A glycine, whose lack of a side chain leaves its backbone open to a partner, lies in a loop between a strand and a helix on an unannotated protein from an Actinomycetes bacterium. This protein is the target, and the binder is a nanobody directed at that loop and the largely hydrophobic surface around it.

The target sequence, possibly a single domain of the protein, is: MELRQGPPQLGSSQVRGRGLLVAMTIEQIFDTLAVRLISENVSGLSLKINWHFTDMSGTADERWLLGLSHRTLYSVQGRNDEKAQATLTMARSTLISIIIQETTFLDEIGKGSIVIDGDATALLTIFGNLDAFPNSFNIVEP

The starting nanobody is: DVQLQESGGGLVQAGGSLRLSCAASGSTLTNGYVGWWRQAPGKEREFVARINNAGKITLADSVKGRFTISIDSAENTLALQMNRLKPEDTAVYYCFALNKHPYWGQGTQVTVSS

Backbone model:
């Protein structure tokens, strides 16, 4: 029952839907990913992924850096690092849909809703080592 | 299931050319994220060339101006044209495709002799 939560302090003032989703900030989403990293699987890895959120244009959330270093995920608001292995272009709403398991990262890449500029294998390395997203990288359903 | 089969590798003298092909069955390569990686003995696998899922082509700095990547949608193949080959291009070359799942080919050996 990991989806019942939402951090009520920040998301509670904006909740209008059915309890499917607490309105999470991008920072909260990335913090959730950091908690779920299987750190023993990523020893010695150093990776950076730029995120470009197309529905956040003109705001501080338009660009984020997500980094993996020393077995830890970290994020930086407003940062675009030219040395990053990849840049993901997508809507924030698409990321929310993936987190609540309405779709998968791989399905949205196939639809073109997520555009990968750079090294997709670096991205798969990060997402393949997250405890919270086994279904996001599996197409097994029945 | 998607299957990727590389061909076109072999032995060539420095300065020569080879054309690698990667035939895909079970899914189309068009509009997917596809590319070529290579691995020399004792080294990490490294990026060579890709076409992202929006059609943007990128080549590694070490091969720019010498290699060209393309998709033949009628034949459903990914090609890598390699010109002015150097001994440091010697490696096993792998086709990669991301279409609902990541897929790797089995690899084809390219050996460039001086």
């Amino acid at each position: 029952m990991e989806l019942r939560q939402g951090p009520p302090q920040l998301g509670s003032s904006q909740v209008r839907g059915r309890g499917l989703l607490v309105a999470m900030t991008i920072e909260q989403i990335f913090d959730t990913l950091a908690v779920r990293l299987i750190s023993e699987n990523v020893s010695g890895l150093s990776l950076k992924i730029n995120w470009h959120f197309t529905d956040m244009s003109g705001t501080a959330d338009e660009r984020w850096l997500l980094g993996l270093s020393h077995r830890t995920l970290y994020s930086v608001q407003g940062r675009n690092d030219e040395k990053a292995q990849a840049t993901l272009t997508m809507a924030r709403s698409t990321l929310i849909s993936i987190i609540i398991q309405e779709t998968t990262f791989l399905d949205e890449i196939g639809k073109g809703s997520i555009v990968i500029d750079g090294d997709a294998t670096a991205l798969l390395t990060i997402f393949g080592n997250l405890d919270a997203f086994p279904n996001s990288f599996n197409i097994v359903e029945p | 299931d998607v299957q990727l089969q590389e061909s076109g590798g072999g032995l060539v003298q420095a300065g020569g050319s080879l054309r690698l092909s990667c035939a895909a069955s079970g899914s189309t390569l068009t509009n997917g994220y596809v590319g070529w990686w290579r691995q020399a003995p004792g080294k990490e696998r490294e990026f060579v060339a890709r076409i992202n899922n929006a059609g943007k082509i990128t080549l590694a700095d070490s091969v720019k101006g010498r290699f060209t990547i393309s998709i033949d949608s009628a034949e459903n193949t990914l090609a890598l044209q390699m010109n002015r080959l150097k001994p440091e291009d010697t490696a096993v070359y792998y086709c990669f495709a991301l279409n609902k799942h990541p897929y790797w080919g089995q690899g084809t050996q390219v050996t460039v002799s001086s």

All structures and binding outcomes here are computed, and none has been tested by experiment. Residues are numbered sequentially along each chain, not by an antibody scheme.

In the starting model, the glycine, target G118, makes backbone hydrogen bonds with binder Y33 in CDR1 and R50 in CDR2. Binder N52, N53, A54 and K56 follow the target strand from V115 to D117. In CDR3, L98 rests against target L106 and I109, and P102 against target L124, while F96 joins framework W37 and W104 around target T121.

The first trial, F96M+N99Y, produces far looser predicted binding than the starting design. Binder F96 had covered target T121, whereas N99 had no lasting contact. The variant cannot be placed on the target with confidence, so neither edit can be singled out, and the starting design is retained.

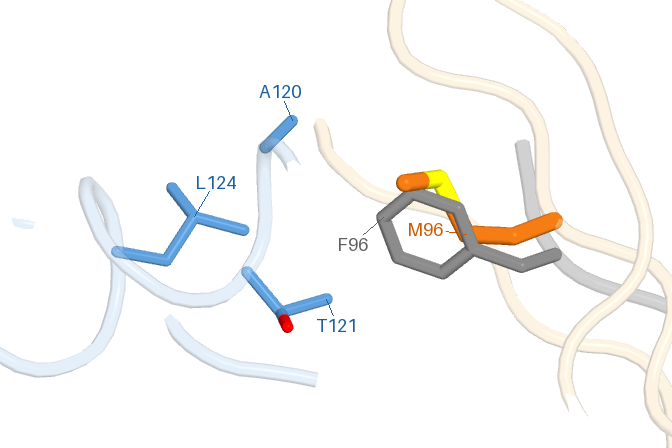
Binder F96M beside target A120, T121 and L124, with the old side chain gray, the new one orange and target residues blue. The close-ups each come from a single predicted structure, whose polar contacts are dashed; the description keeps to bonds found in a majority of the models.

Following N52M+L98W, the binder is predicted to bind much more weakly. Methionine cannot reproduce the hydrogen bond from binder N52 to the backbone of target I116, and tryptophan may be too large for the place of L98 against target L106 and I109. No reliable complex emerges to distinguish these explanations.

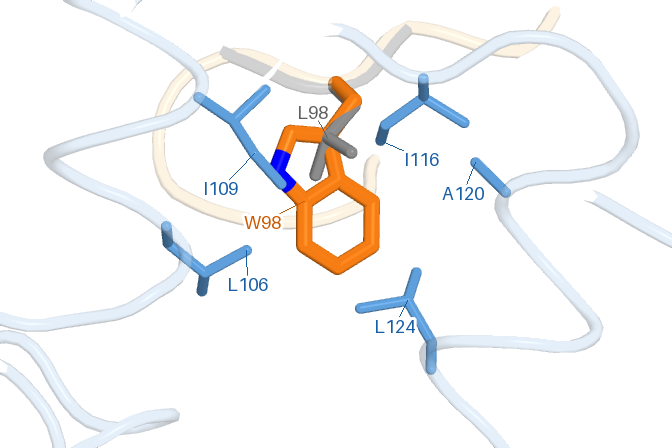
Binder L98W laid onto the earlier pose, with target L106, I109, I116, A120 and L124.

The modelled interaction of the N52D variant loses much of the strength of the starting design, and its orientation is uncertain. Aspartate keeps the shape of asparagine but has no side-chain donor to offer the backbone of target I116. It also brings a negative charge near target D117, so repulsion may add to the loss.

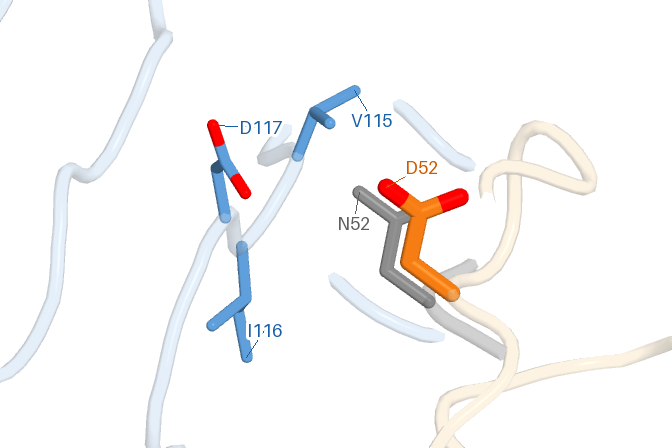
Binder N52D laid onto the earlier pose, with target V115, I116 and D117.

With R50S+P102A, predicted engagement with the target intensifies. Binder S50 keeps a hydrogen bond to the backbone of target G118 with much less bulk, and framework F47 and W37 now reach target G118 and D119, respectively. Where binder P102 leaned on target L124, A102 lies against I139 and pairs its backbone with those of N138 and V140. Replacing proline frees a backbone NH, which plausibly helps this pairing, though the edits are not tested separately here. Binder N53 loses its bond to target I116, but both edits are carried forward.

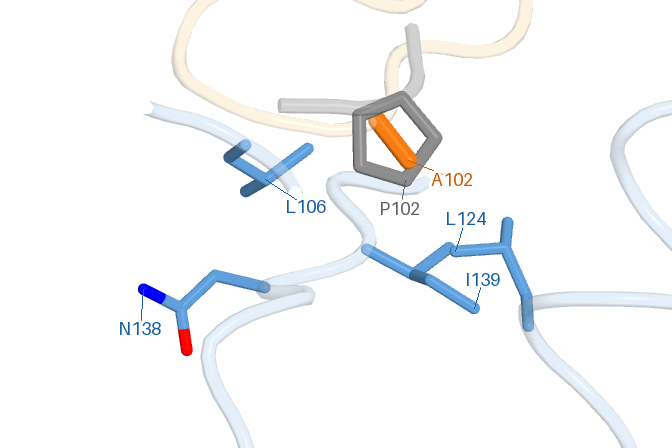
Binder P102A with target L106, L124, N138 and I139.

T58R, compared with this new best design so far, produces looser predicted binding. Arginine still touches target G118, as threonine did, but the hydrogen bonds from binder S50 to target G118 and from binder N52 to target D117 disappear. The longer side chain probably unsettles its neighbours, whatever attraction it has for the nearby acidic residues.

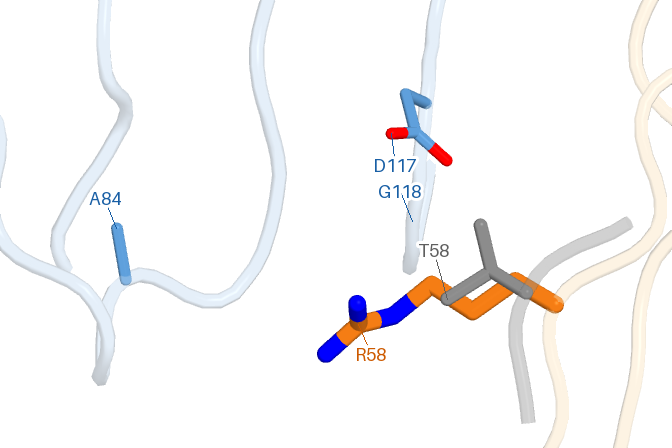
Binder T58R with target A84, D117 and G118.

After N53P, the nanobody is expected to bind far more weakly. Binder N53 had hydrogen-bonded to the backbones of target I109 and I114, whereas proline has no donor and makes no persistent contact. Neighbouring binder N52 also loses its hold on target I116, suggesting that the rigid ring distorts this part of CDR2.

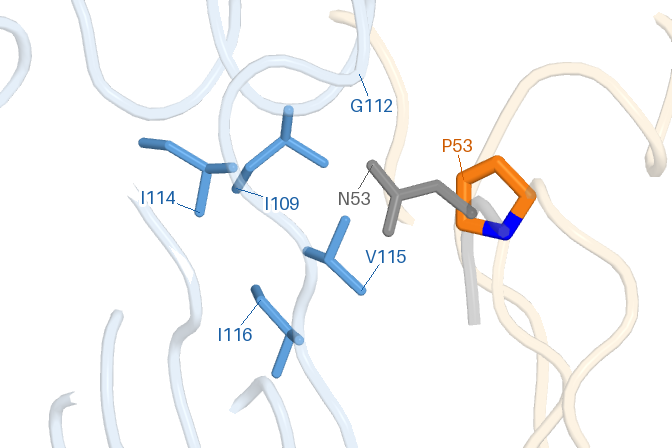
Binder N53P with target I109, G112 and I114 to I116.

The N53S variant keeps about the same predicted strength as the best design so far. Serine only grazes target I109, I114 and V115, so the asparagine's hydrogen bonds appear dispensable. The cost of proline is therefore more likely conformational than a simple loss of bonds. With no gain from serine, N53 stays.

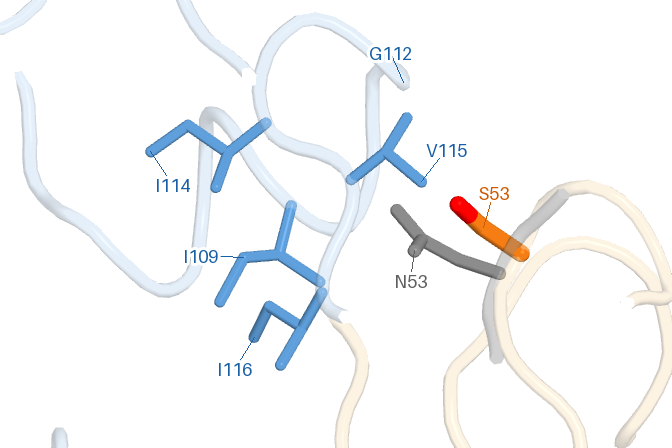
Binder N53S with target I109, G112 and I114 to I116.

The computed engagement of the N52G+N99Y variant grows stronger. Glycine gives up the hydrogen bonds of binder N52 to target I116 and D117, and binder K56 loses its salt bridge to D117, but binder N53 regains its bond to the I116 backbone. Binder N99 had only brushed target L106, and Y99 finds no stable partner. Glycine may let CDR2 settle better against the strand, although the contacts explain the gain poorly and neither edit is isolated. Both enter the best design so far.

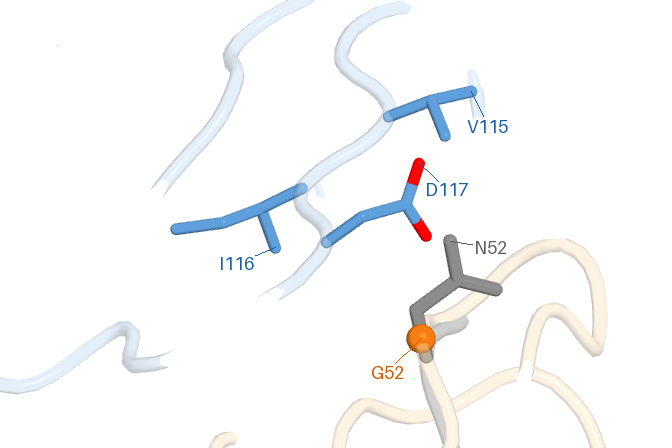
Binder N52G with target V115, I116 and D117.

L98Q gives far looser predicted binding than that design. Leucine had rested on target L106, whereas glutamine bonds to the backbone of target I116 and meets L124, with the nanobody in a different orientation. A polar amide seems a poor substitute for leucine on this hydrophobic patch, even when it finds a hydrogen bond.

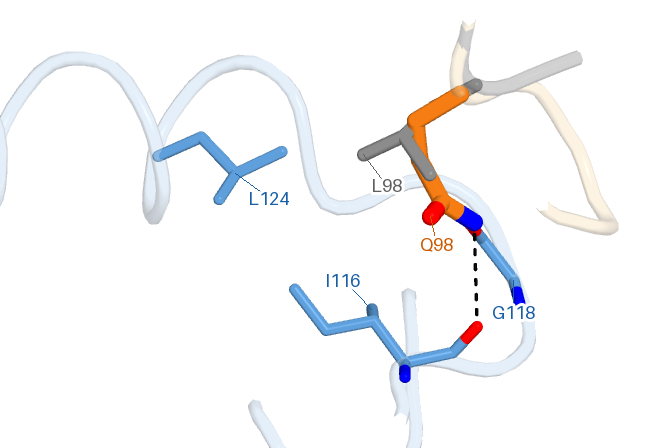
Binder L98Q, with the old binder laid onto the new pose, beside target I116, G118 and L124.

Following Y33N+L98F, modelled binding is much weaker, and no dependable arrangement is found. Binder Y33 had laid its ring against target I116, G118 and A120 while bonding to the backbones of the latter two. Asparagine is probably too short to do both, and phenylalanine may crowd the contact with target L106. Either could account for the loss.

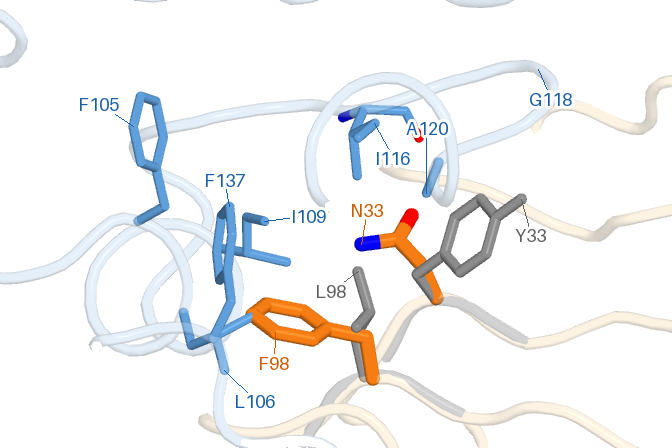
Binder Y33N+L98F laid onto the earlier pose, with target residues including L106, I109, I116, G118 and A120.

The predicted interaction of the K56N+L98W variant loses a great deal of strength against the best design so far. Binder K56 had lain along target D117, and L98 against target L106, but their replacements cannot be located reliably. Tryptophan at 98 again accompanies a large loss, which points to excess bulk, although shortening the lysine and removing its charge may contribute.

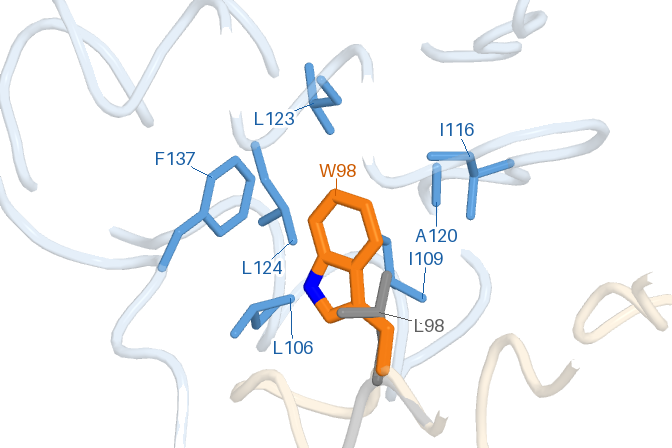
Binder L98W laid onto the earlier pose, with target residues including L106, I109, L123, L124 and F137.

With L98Y+A102R, predicted engagement fades sharply, leaving no well-defined complex. Tyrosine puts another aromatic ring where binder L98 met target L106. Arginine puts a long, charged chain where binder A102 sat against target I139 and paired with the adjoining backbone. Crowding is plausible at both positions.

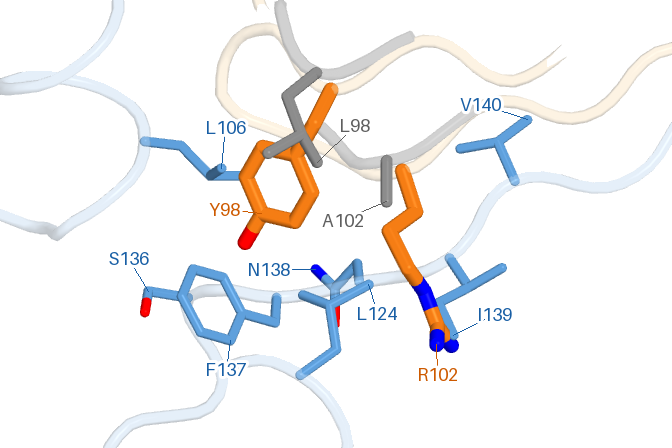
Binder L98Y+A102R laid onto the earlier pose, with target L106, L124 and S136 to V140.

Y33H+G52S produces much looser computed binding than the best design so far, with no trustworthy placement. Histidine is aromatic but lacks the reach of the tyrosine hydroxyl toward the backbones of target G118 and A120. Serine restores a side chain where binder G52 skimmed target I116 and D117. Their effects cannot be separated.

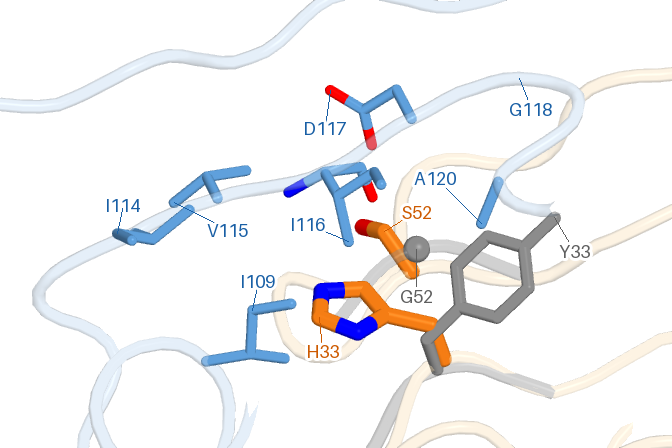
Binder Y33H+G52S laid onto the earlier pose, with target I109, I114 to G118 and A120.

After Y33K+T58I, the binder is expected to hold the target far more weakly, and its position is unresolved. Binder Y33 and T58 had both hydrogen-bonded to the backbone of target G118. Lysine lacks the flat ring of the first and isoleucine the hydroxyl of the second, so together they probably undo the fit around the glycine.

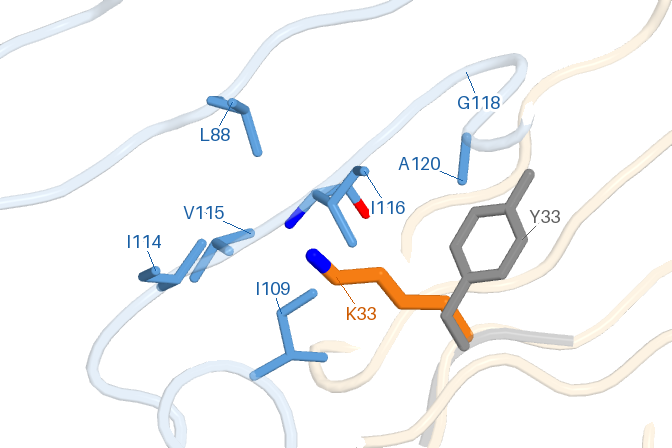
Binder Y33K laid onto the earlier pose, with target residues including I109, I116, G118 and A120.

The modelled interaction of the F96M variant gains strength over the best design so far, and the edit is kept. Phenylalanine had pressed on target T121 and L124, whereas methionine scarcely reaches T121, and binder W104 loses contact with target E141. These contacts do not explain the gain. The design now contains both F96M and N99Y, the pair that fared so poorly in the first trial, so their effect evidently depends on the edits made in between.

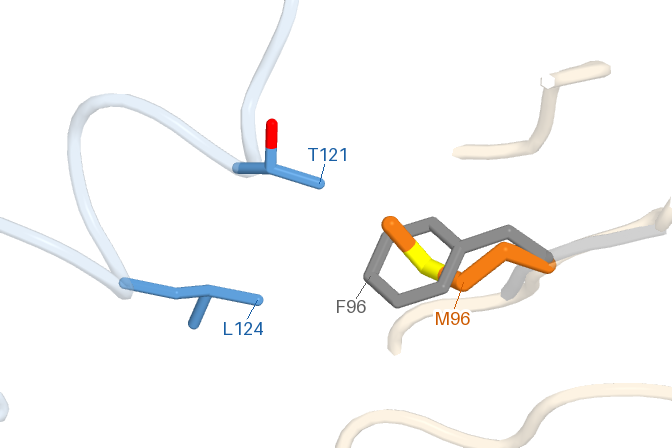
Binder F96M with target T121 and L124.

With M96F+A102P, predicted engagement weakens, and these reversions are discarded. Binder A102 had lain against target I139 and bonded to the V140 backbone, whereas proline only brushes target L106 and L124. At binder position 96, a faint contact with target T121 becomes a faint one with L124, and binder N53 no longer rests on target I109. The result agrees with the earlier gains but does not apportion the loss.

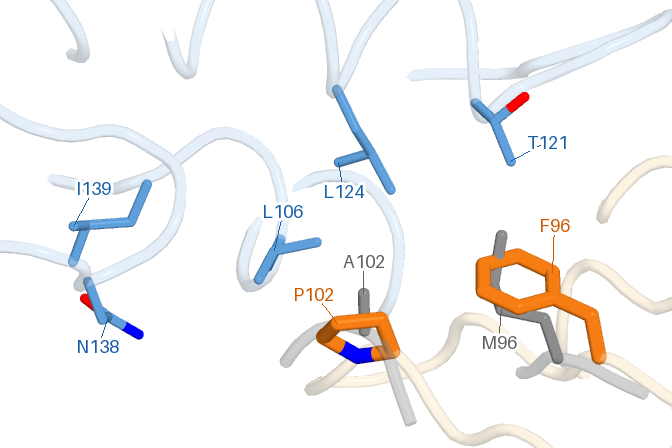
Binder M96F+A102P with target L106, T121, L124, N138 and I139.

The best design overall carries R50S+N52G+F96M+N99Y+P102A. Its interface is modelled with confidence, and its predicted binding is far better than that of the starting nanobody.

Its sequence is: DVQLQESGGGLVQAGGSLRLSCAASGSTLTNGYVGWWRQAPGKEREFVASIGNAGKITLADSVKGRFTISIDSAENTLALQMNRLKPEDTAVYYCMALYKHAYWGQGTQVTVSS

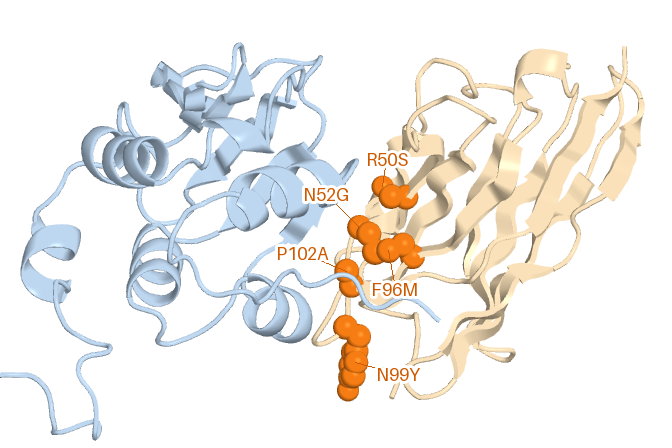
The final complex, with the target pale blue, the binder pale orange and side chains that differ from the start as orange spheres.

The predictions favor a binder that satisfies this target's exposed backbone while fitting closely against the neighbouring hydrophobic side chains. Around target G118, that means tyrosine at binder position 33 and small hydroxyl-bearing residues at 50 and 58, supported by framework W37 and F47 at target D119. Along the target strand, the favored design has glycine at 52 and asparagine at 53, where serine does about as well. Against target L106, binder position 98 appears to need a moderately sized aliphatic residue, leucine, and at 96 methionine is preferred to phenylalanine in the final setting. Alanine at 102 and framework W104 pair with the backbone of target V140, while binder H101, Y103 and Q106 line the same C-terminal tail.

The predictions disfavor aspartate at binder position 52, proline at 53, arginine at 58 and glutamine at 98, each tested alone. Less directly, because the evidence comes from paired edits, they also argue against replacing Y33, placing an aromatic ring at 98, or using proline or arginine at 102.